Interviewer: The target is the ferric-uptake regulator: MKFSKQRELILNAVRDNTVHPTADYIYDYLKKDNPNLSLGTVYRNLSQLVNHGFIQKVSIPGFPDRFDGNISEHNHMTCEICGNIQDIQCDTLRNIPSVISDELGLEITSCNVILQGICKNCKNKKM

The starting nanobody is: QVQLVESGGALVQPGGSLRLSCAASGFTSPIGVARWYRQAPGKEREWVAGIHIKRKIASYEDSVEGRFTISRDDARNTVYLQMNSLKPEDTAVYYCAARPEEDTRPGGFYWGQGTQVTVSS

Folding the sequences together gives this model.
């Protein structure tokens, strides 16, 4: 994959943000210093970066797609109250396919875990 | 059919108050979790407040905490957003999202169409 200046800017914006930004967030973030950047260009480059494995797309039903610069294998949790998405690095979740395969005599070839719960910030806001 | 309908959006002066309502119809159980979002022209939709009834949690975005209050009615099918000390930067279309308490599926939120709040002198 050949990198243009715009593609490099978009990749760095995804990687430099600790939140999982949407395409609109990336556009607004970059537009200030890149006035000729279009939202369409942002979408196209994000799609290409996902397809070539430089970032991953986080899709949660009913919400806009978000992008994660951390391509290592991990899961995400969405907060029921605020909707924020956080990374979950957990050996237990990573081991689900092997544990189930061994227990049931199966060969599980893929696993997708969607976590939903209450984030630390919201959990501390009791009524 | 399942519907959420927001209402109560209006034009108000700075310092004023409004109460937004989000009425659910067609739910097979009471509202268990609800959120308010807002979207100003040209901006990304942002979370404003959320409530989890069973967990007894109400949480707010920093800029509205202390001014806005989210609650659910006694009939359990309407969520409110009481907005006090309104500022021009609160101007936006306000959207409600809610999930029935018996629905444990990821995602599972229904959305309303939005109600316009304008804070201007």
């Amino acid at each position: 994959m050949k990198f243009s200046k715009q593609r490099e800017l978009i990749l760095n914006a995804v990687r430099d943000n600790t939140v999982h930004p949407t395409a609109d967030y990336i556009y607004d973030y970059l537009k200030k210093d890149n006035p000729n950047l279009s939202l369409g260009t942002v979408y196209r480059n994000l799609s290409q970066l996902v397809n070539h494995g430089f970032i991953q797309k986080v899709s949660i039903p009913g919400f806009p797609d978000r992008f994660d610069g951390n391509i290592s294998e991990h899961n995400h949790m969405t907060c029921e109250i605020c909707g924020n998405i956080q990374d979950i690095q957990c050996d237990t979740l990573r081991n689900i396919p092997s544990v189930i395969s061994d227990e049931l005599g199966l060969e599980i070839t893929s696993c997708n875990v969607i976590l939903q719960g209450i984030c630390k910030n919201c959990k501390n806001k009791k009524m | 059919q399942v519907q959420l309908v927001e209402s109560g959006g209006a034009l108000v002066q700075p310092g004023g108050s409004l109460r937004l309502s989000c009425a659910a119809s067609g739910f097979t159980s009471p509202i268990g979790v609800a959120r308010w979002y807002r979207q100003a022209p040209g901006k990304e939709r942002e979370w404003v407040a959320g409530i989890h009834i069973k967990r007894k949690i109400a949480s707010y975005e920093d800029s509205v905490e202390g001014r806005f209050t989210i609650s659910r009615d006694d009939a359990r099918n309407t969520v409110y957003l009481q907005m006090n000390s309104l500022k021009p930067e609160d101007t936006a279309v306000y959207y409600c999202a809610a999930r029935p308490e018996e629905d444990t599926r990821p995602g599972g939120f229904y959305w309303g169409q939005g109600t316009q709040v304008t804070v201007s002198s």

Where do they meet?

Designer: Mainly around the target's E80–C82 loop. With each chain numbered sequentially, not by an antibody scheme, binder R35 and W47 hydrogen-bond to the backbone there and lie against target I81, while binder R99 forms a salt bridge with target E80. CDR2 runs beside the target's C-terminal tail, and CDR3 reaches target I114 and Q116. All structures and outcomes here are predictions, with no measurements behind them.

Interviewer: The starting design is our first template. What does G50A do in CDR2?

Designer: It is predicted to impair binding. Glycine only grazes target I81, and alanine yields no reliable model of the complex. There may be too little room for a methyl group.

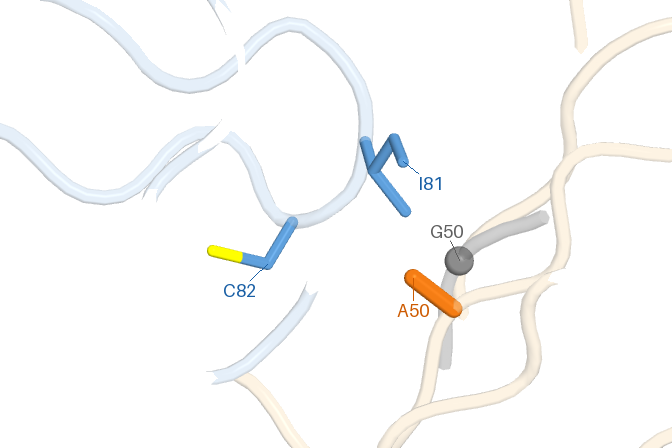
G50A near target I81 and C82, with the old residue gray, the new orange and the target's residues blue. Only one of the repeated predictions is pictured each time, with dashes for its possible hydrogen bonds; a bond that most other predictions lack is treated as absent in the text.

Interviewer: What about K56E with P106L?

Designer: The modelled interaction gets stronger, and both edits enter the template. Binder position 56 keeps its backbone hydrogen bond to target M127. In CDR3, proline meets only target I114, whereas leucine also reaches I60, P61 and Q116. Filling that largely hydrophobic patch may outweigh a lost backbone bond from binder A58 to target K125, though this step cannot separate the edits.

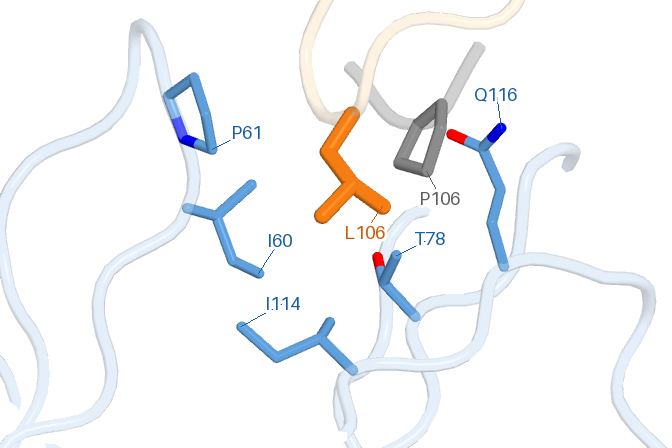
P106L among target I60, P61, I114 and Q116.

Interviewer: And R105Y, next door?

Designer: The calculation disfavors it. Arginine hardly meets target Q116, while tyrosine bonds to it through the backbone, and binder H52 gains contact with target I118. These gains don't explain the decline.

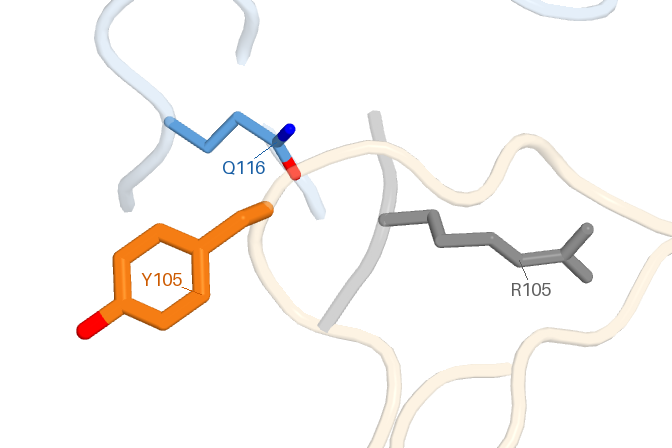
R105Y beside target Q116.

Interviewer: How does P100Q fare in CDR3?

Designer: It is predicted to improve binding and joins the template. Neither residue touches the target steadily, and binder E44 moves near the like-charged target D24, so the contacts offer no explanation. Removing proline's backbone constraint might let the loop settle differently.

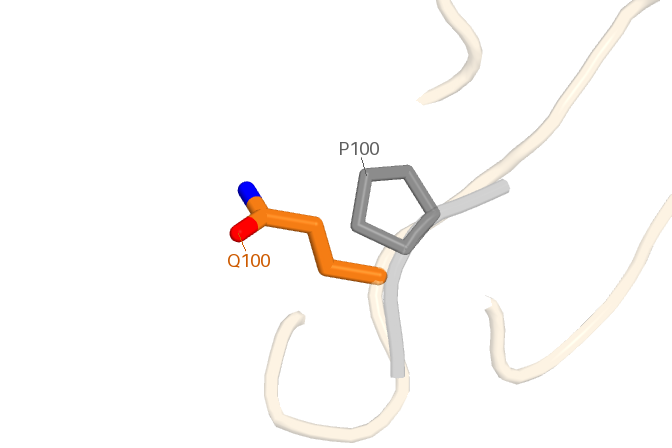
P100Q, with no target residue close enough to draw.

Interviewer: What happens with F109I?

Designer: The modelled interaction weakens. This CDR3 phenylalanine rests against target F63, and isoleucine, shorter and branched near the backbone, loses that contact. Binder V33 replaces H52 against target E80, and the salt bridge from binder E65 to target K125 disappears.

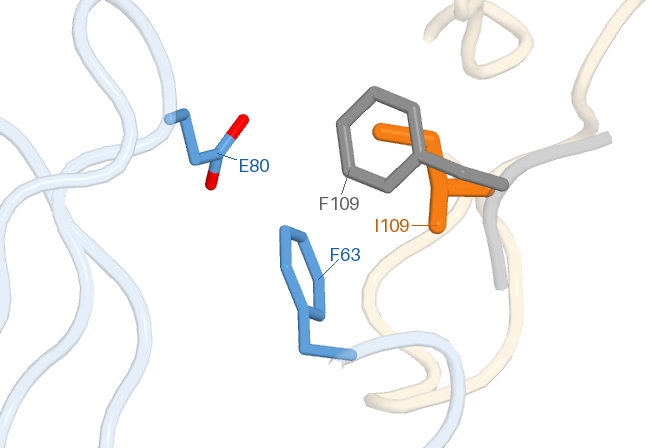
F109I near target F63 and E80.

Interviewer: And R105A?

Designer: It is strongly disfavored by the calculation. Both residues merely brush target Q116, but binder E44 loses its hydrogen bond to target T22, and binder I57 leaves target K125. Since tyrosine also fares worse, arginine may help indirectly, through loop shape or charge.

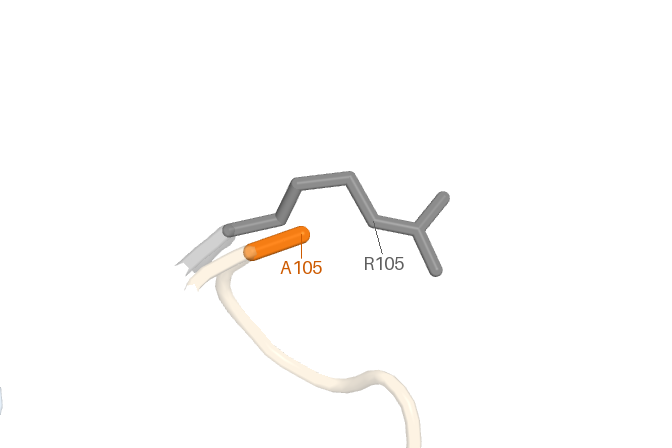
R105A, with no target residue within drawing range.

Interviewer: What does F109L do?

Designer: Predicted binding is about unchanged, so the template keeps phenylalanine. Leucine, unlike isoleucine, preserves contact with target F63, while hydrogen bonds to target E80 and Q116 reshuffle. Hydrophobic reach and shape seem to matter more here than an aromatic ring.

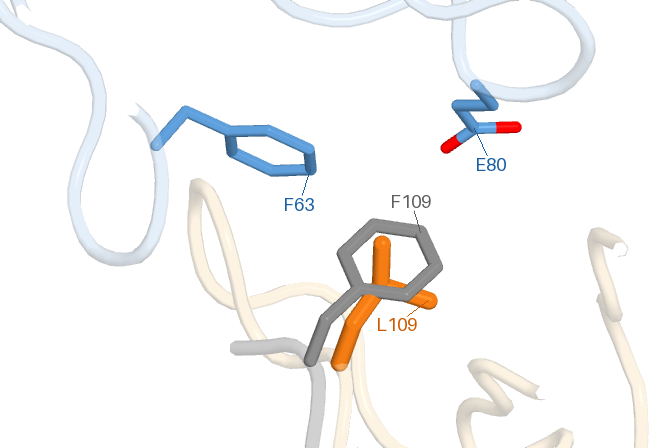
F109L near target F63 and E80.

Interviewer: How about L106E?

Designer: It is predicted to impair binding severely. Leucine lies against target I60, P61 and I114, whereas glutamate leaves the binder with no dependable placement. Burying a charge among those nonpolar side chains is probably costly.

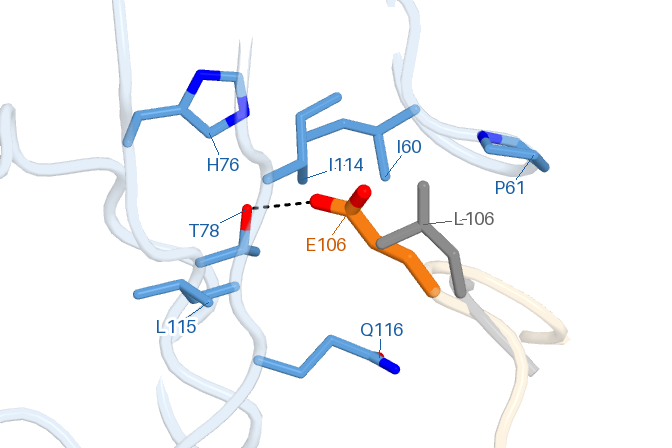
L106E among target I60, P61, I114 and Q116.

Interviewer: And its neighbor, G107L?

Designer: The modelled interaction gets much weaker. Glycine skims target I60, P61 and Q116, while leucine presses against P61, I114 and Q116. Meanwhile, E44 in the binder's framework loses its hold on target T22 and Y25. The added bulk may tilt the nanobody, gaining local contact at a distant cost.

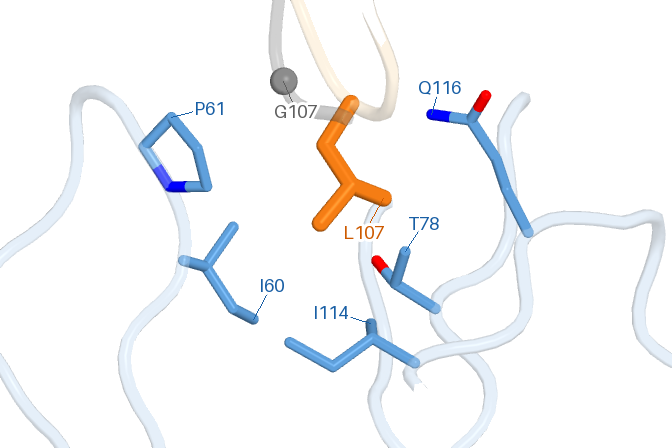
G107L among target I60, P61, I114 and Q116.

Interviewer: Back in CDR2, what does G50N give?

Designer: The calculation disfavors it heavily. Glycine's faint contact with target I81 gives way to an uncertain arrangement of the complex. As with alanine, crowding is a plausible cause.

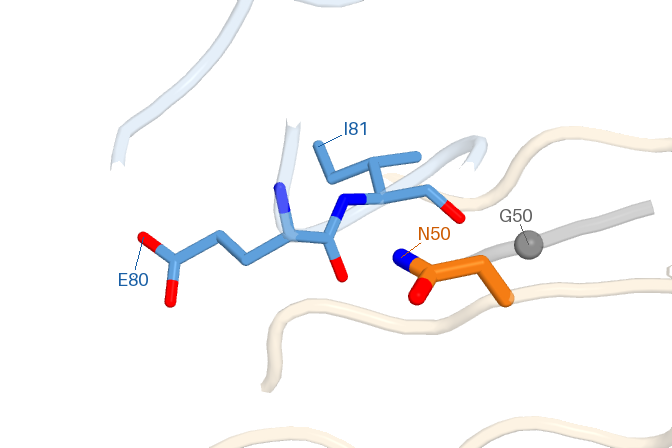
G50N beside target E80 and I81.

Interviewer: What about I57L?

Designer: This step is favored by the calculation, and the template takes it. Both isomers contact target I81, I118 and K126, but leucine trades K125 for K123. Binder G107 gains a backbone hydrogen bond to target Q116, while binder H52 and A58 lose packing against target E80 and M127, respectively. Branching farther from the backbone may suit the space between the target's loop and tail.

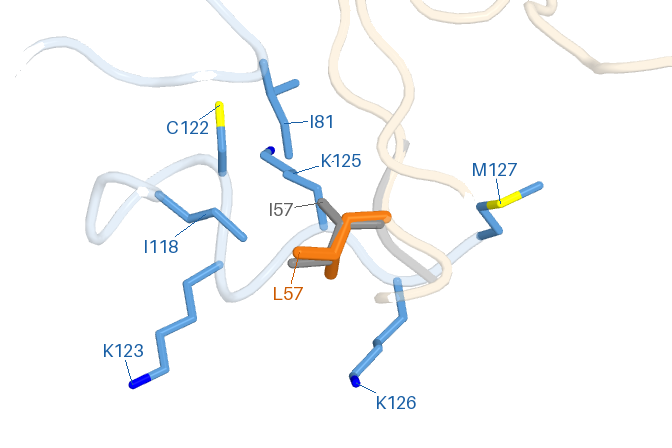
I57L among target I81, I118, K123, K125 and K126.

Interviewer: And R35V together with L106V?

Designer: The pair is predicted to impair binding. In CDR1, arginine touches target F63 and I81 and hydrogen-bonds to the backbone of C79 and E80. Valine's side chain cannot donate such bonds and keeps only I81. At binder position 106, valine retains target I114 and Q116 but loses I60 and P61. Binder E44 also loses hydrogen bonds. Either shortening, or both, could be responsible.

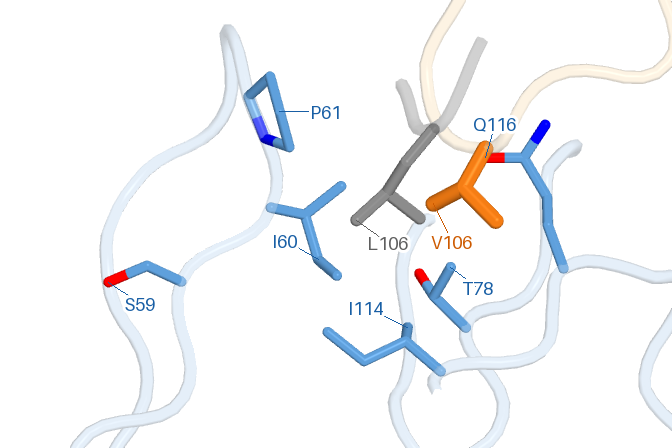
L106V among target I60, P61, I114 and Q116.

Interviewer: What comes of V33R with A58W?

Designer: The modelled interaction is far weaker. In CDR1, arginine keeps valine's contact with target E80 and adds a salt bridge. In CDR2, however, tryptophan loses alanine's backbone bond to target K125, and binder I51 and E56 let go of target M127. Disturbing the tail probably outweighs the new charge pair, though neither edit is isolated.

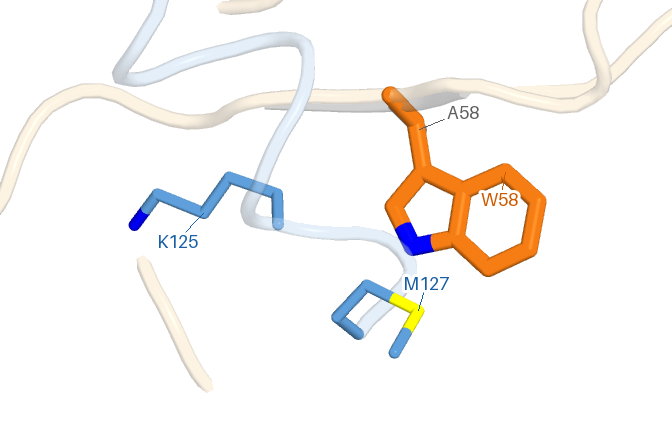
A58W beside target K125 and M127.

Interviewer: How does the binder's S59L fare?

Designer: It is sharply disfavored by the calculation. Serine nestles against target C122 and K125, and with leucine no convincing complex emerges. A small, polar side chain may be all that fits there.

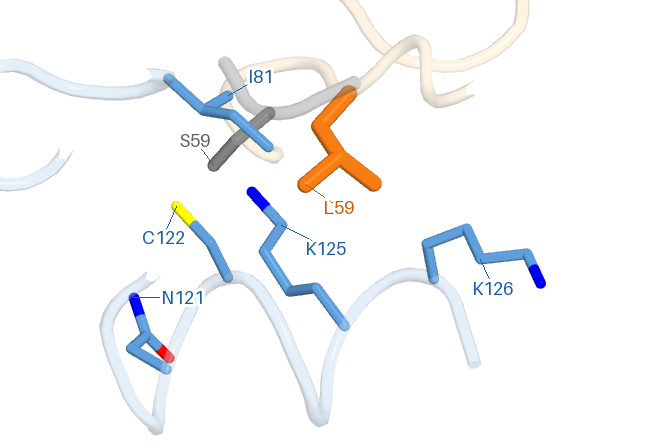
S59L near target I81, C122 and K125.

Interviewer: And E56G?

Designer: It makes little difference to predicted binding, and glutamate stays in the template. The bond to target M127 uses only backbone atoms and survives, although binder R99 loses packing against target E80. That suggests the side chain at 56 contributes little.

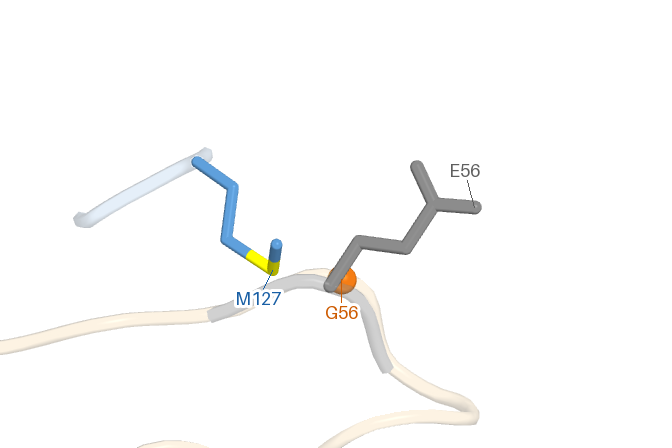
E56G beside target M127.

Interviewer: What does G50L do?

Designer: It is predicted to impair binding greatly. Where glycine just reaches target I81, leucine gives no trustworthy placement. Small, polar and bulky replacements all fare worse, consistent with a spot that has no room for a side chain.

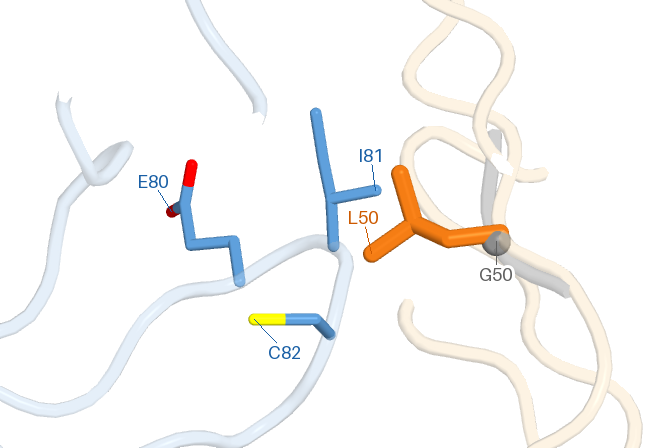
G50L laid onto the template's pose, near target E80, I81 and C82.

Interviewer: Which design comes out best overall?

Designer: The one carrying K56E, I57L, P100Q and P106L: QVQLVESGGALVQPGGSLRLSCAASGFTSPIGVARWYRQAPGKEREWVAGIHIKRELASYEDSVEGRFTISRDDARNTVYLQMNSLKPEDTAVYYCAARQEEDTRLGGFYWGQGTQVTVSS

Its predicted binding is far better than the starting design's, with moderate confidence in the modelled interface.

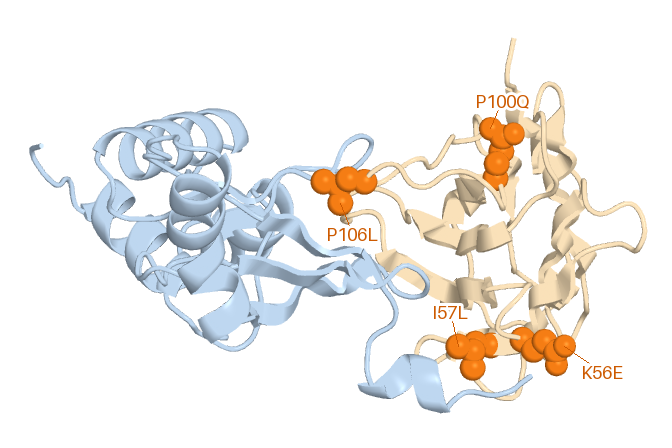
The whole final complex, with the target pale blue, the binder pale orange and side chains that differ from the start as orange spheres.

Interviewer: So what does this target want from a binder?

Designer: The predictions favor a close fit around the target's E80–C82 loop, with binder R35 and W47 bonding to its backbone, R99 supplying a positive charge and G50 leaving room. They favor hydrophobic side chains of the right reach: leucine at 106 for target I60, P61 and I114, leucine at 57 for target I81 and I118, and phenylalanine or leucine at 109 for target F63.

Along the target's tail, they favor backbone pairing, with small residues at binder 58 and 59 and some freedom at 56. Binder Q100 and R105 are preferred for reasons the contacts leave unclear. The calculations argue against any side chain at 50, a negative charge at 106 and added bulk at 59 or 107, even when that bulk makes new contacts.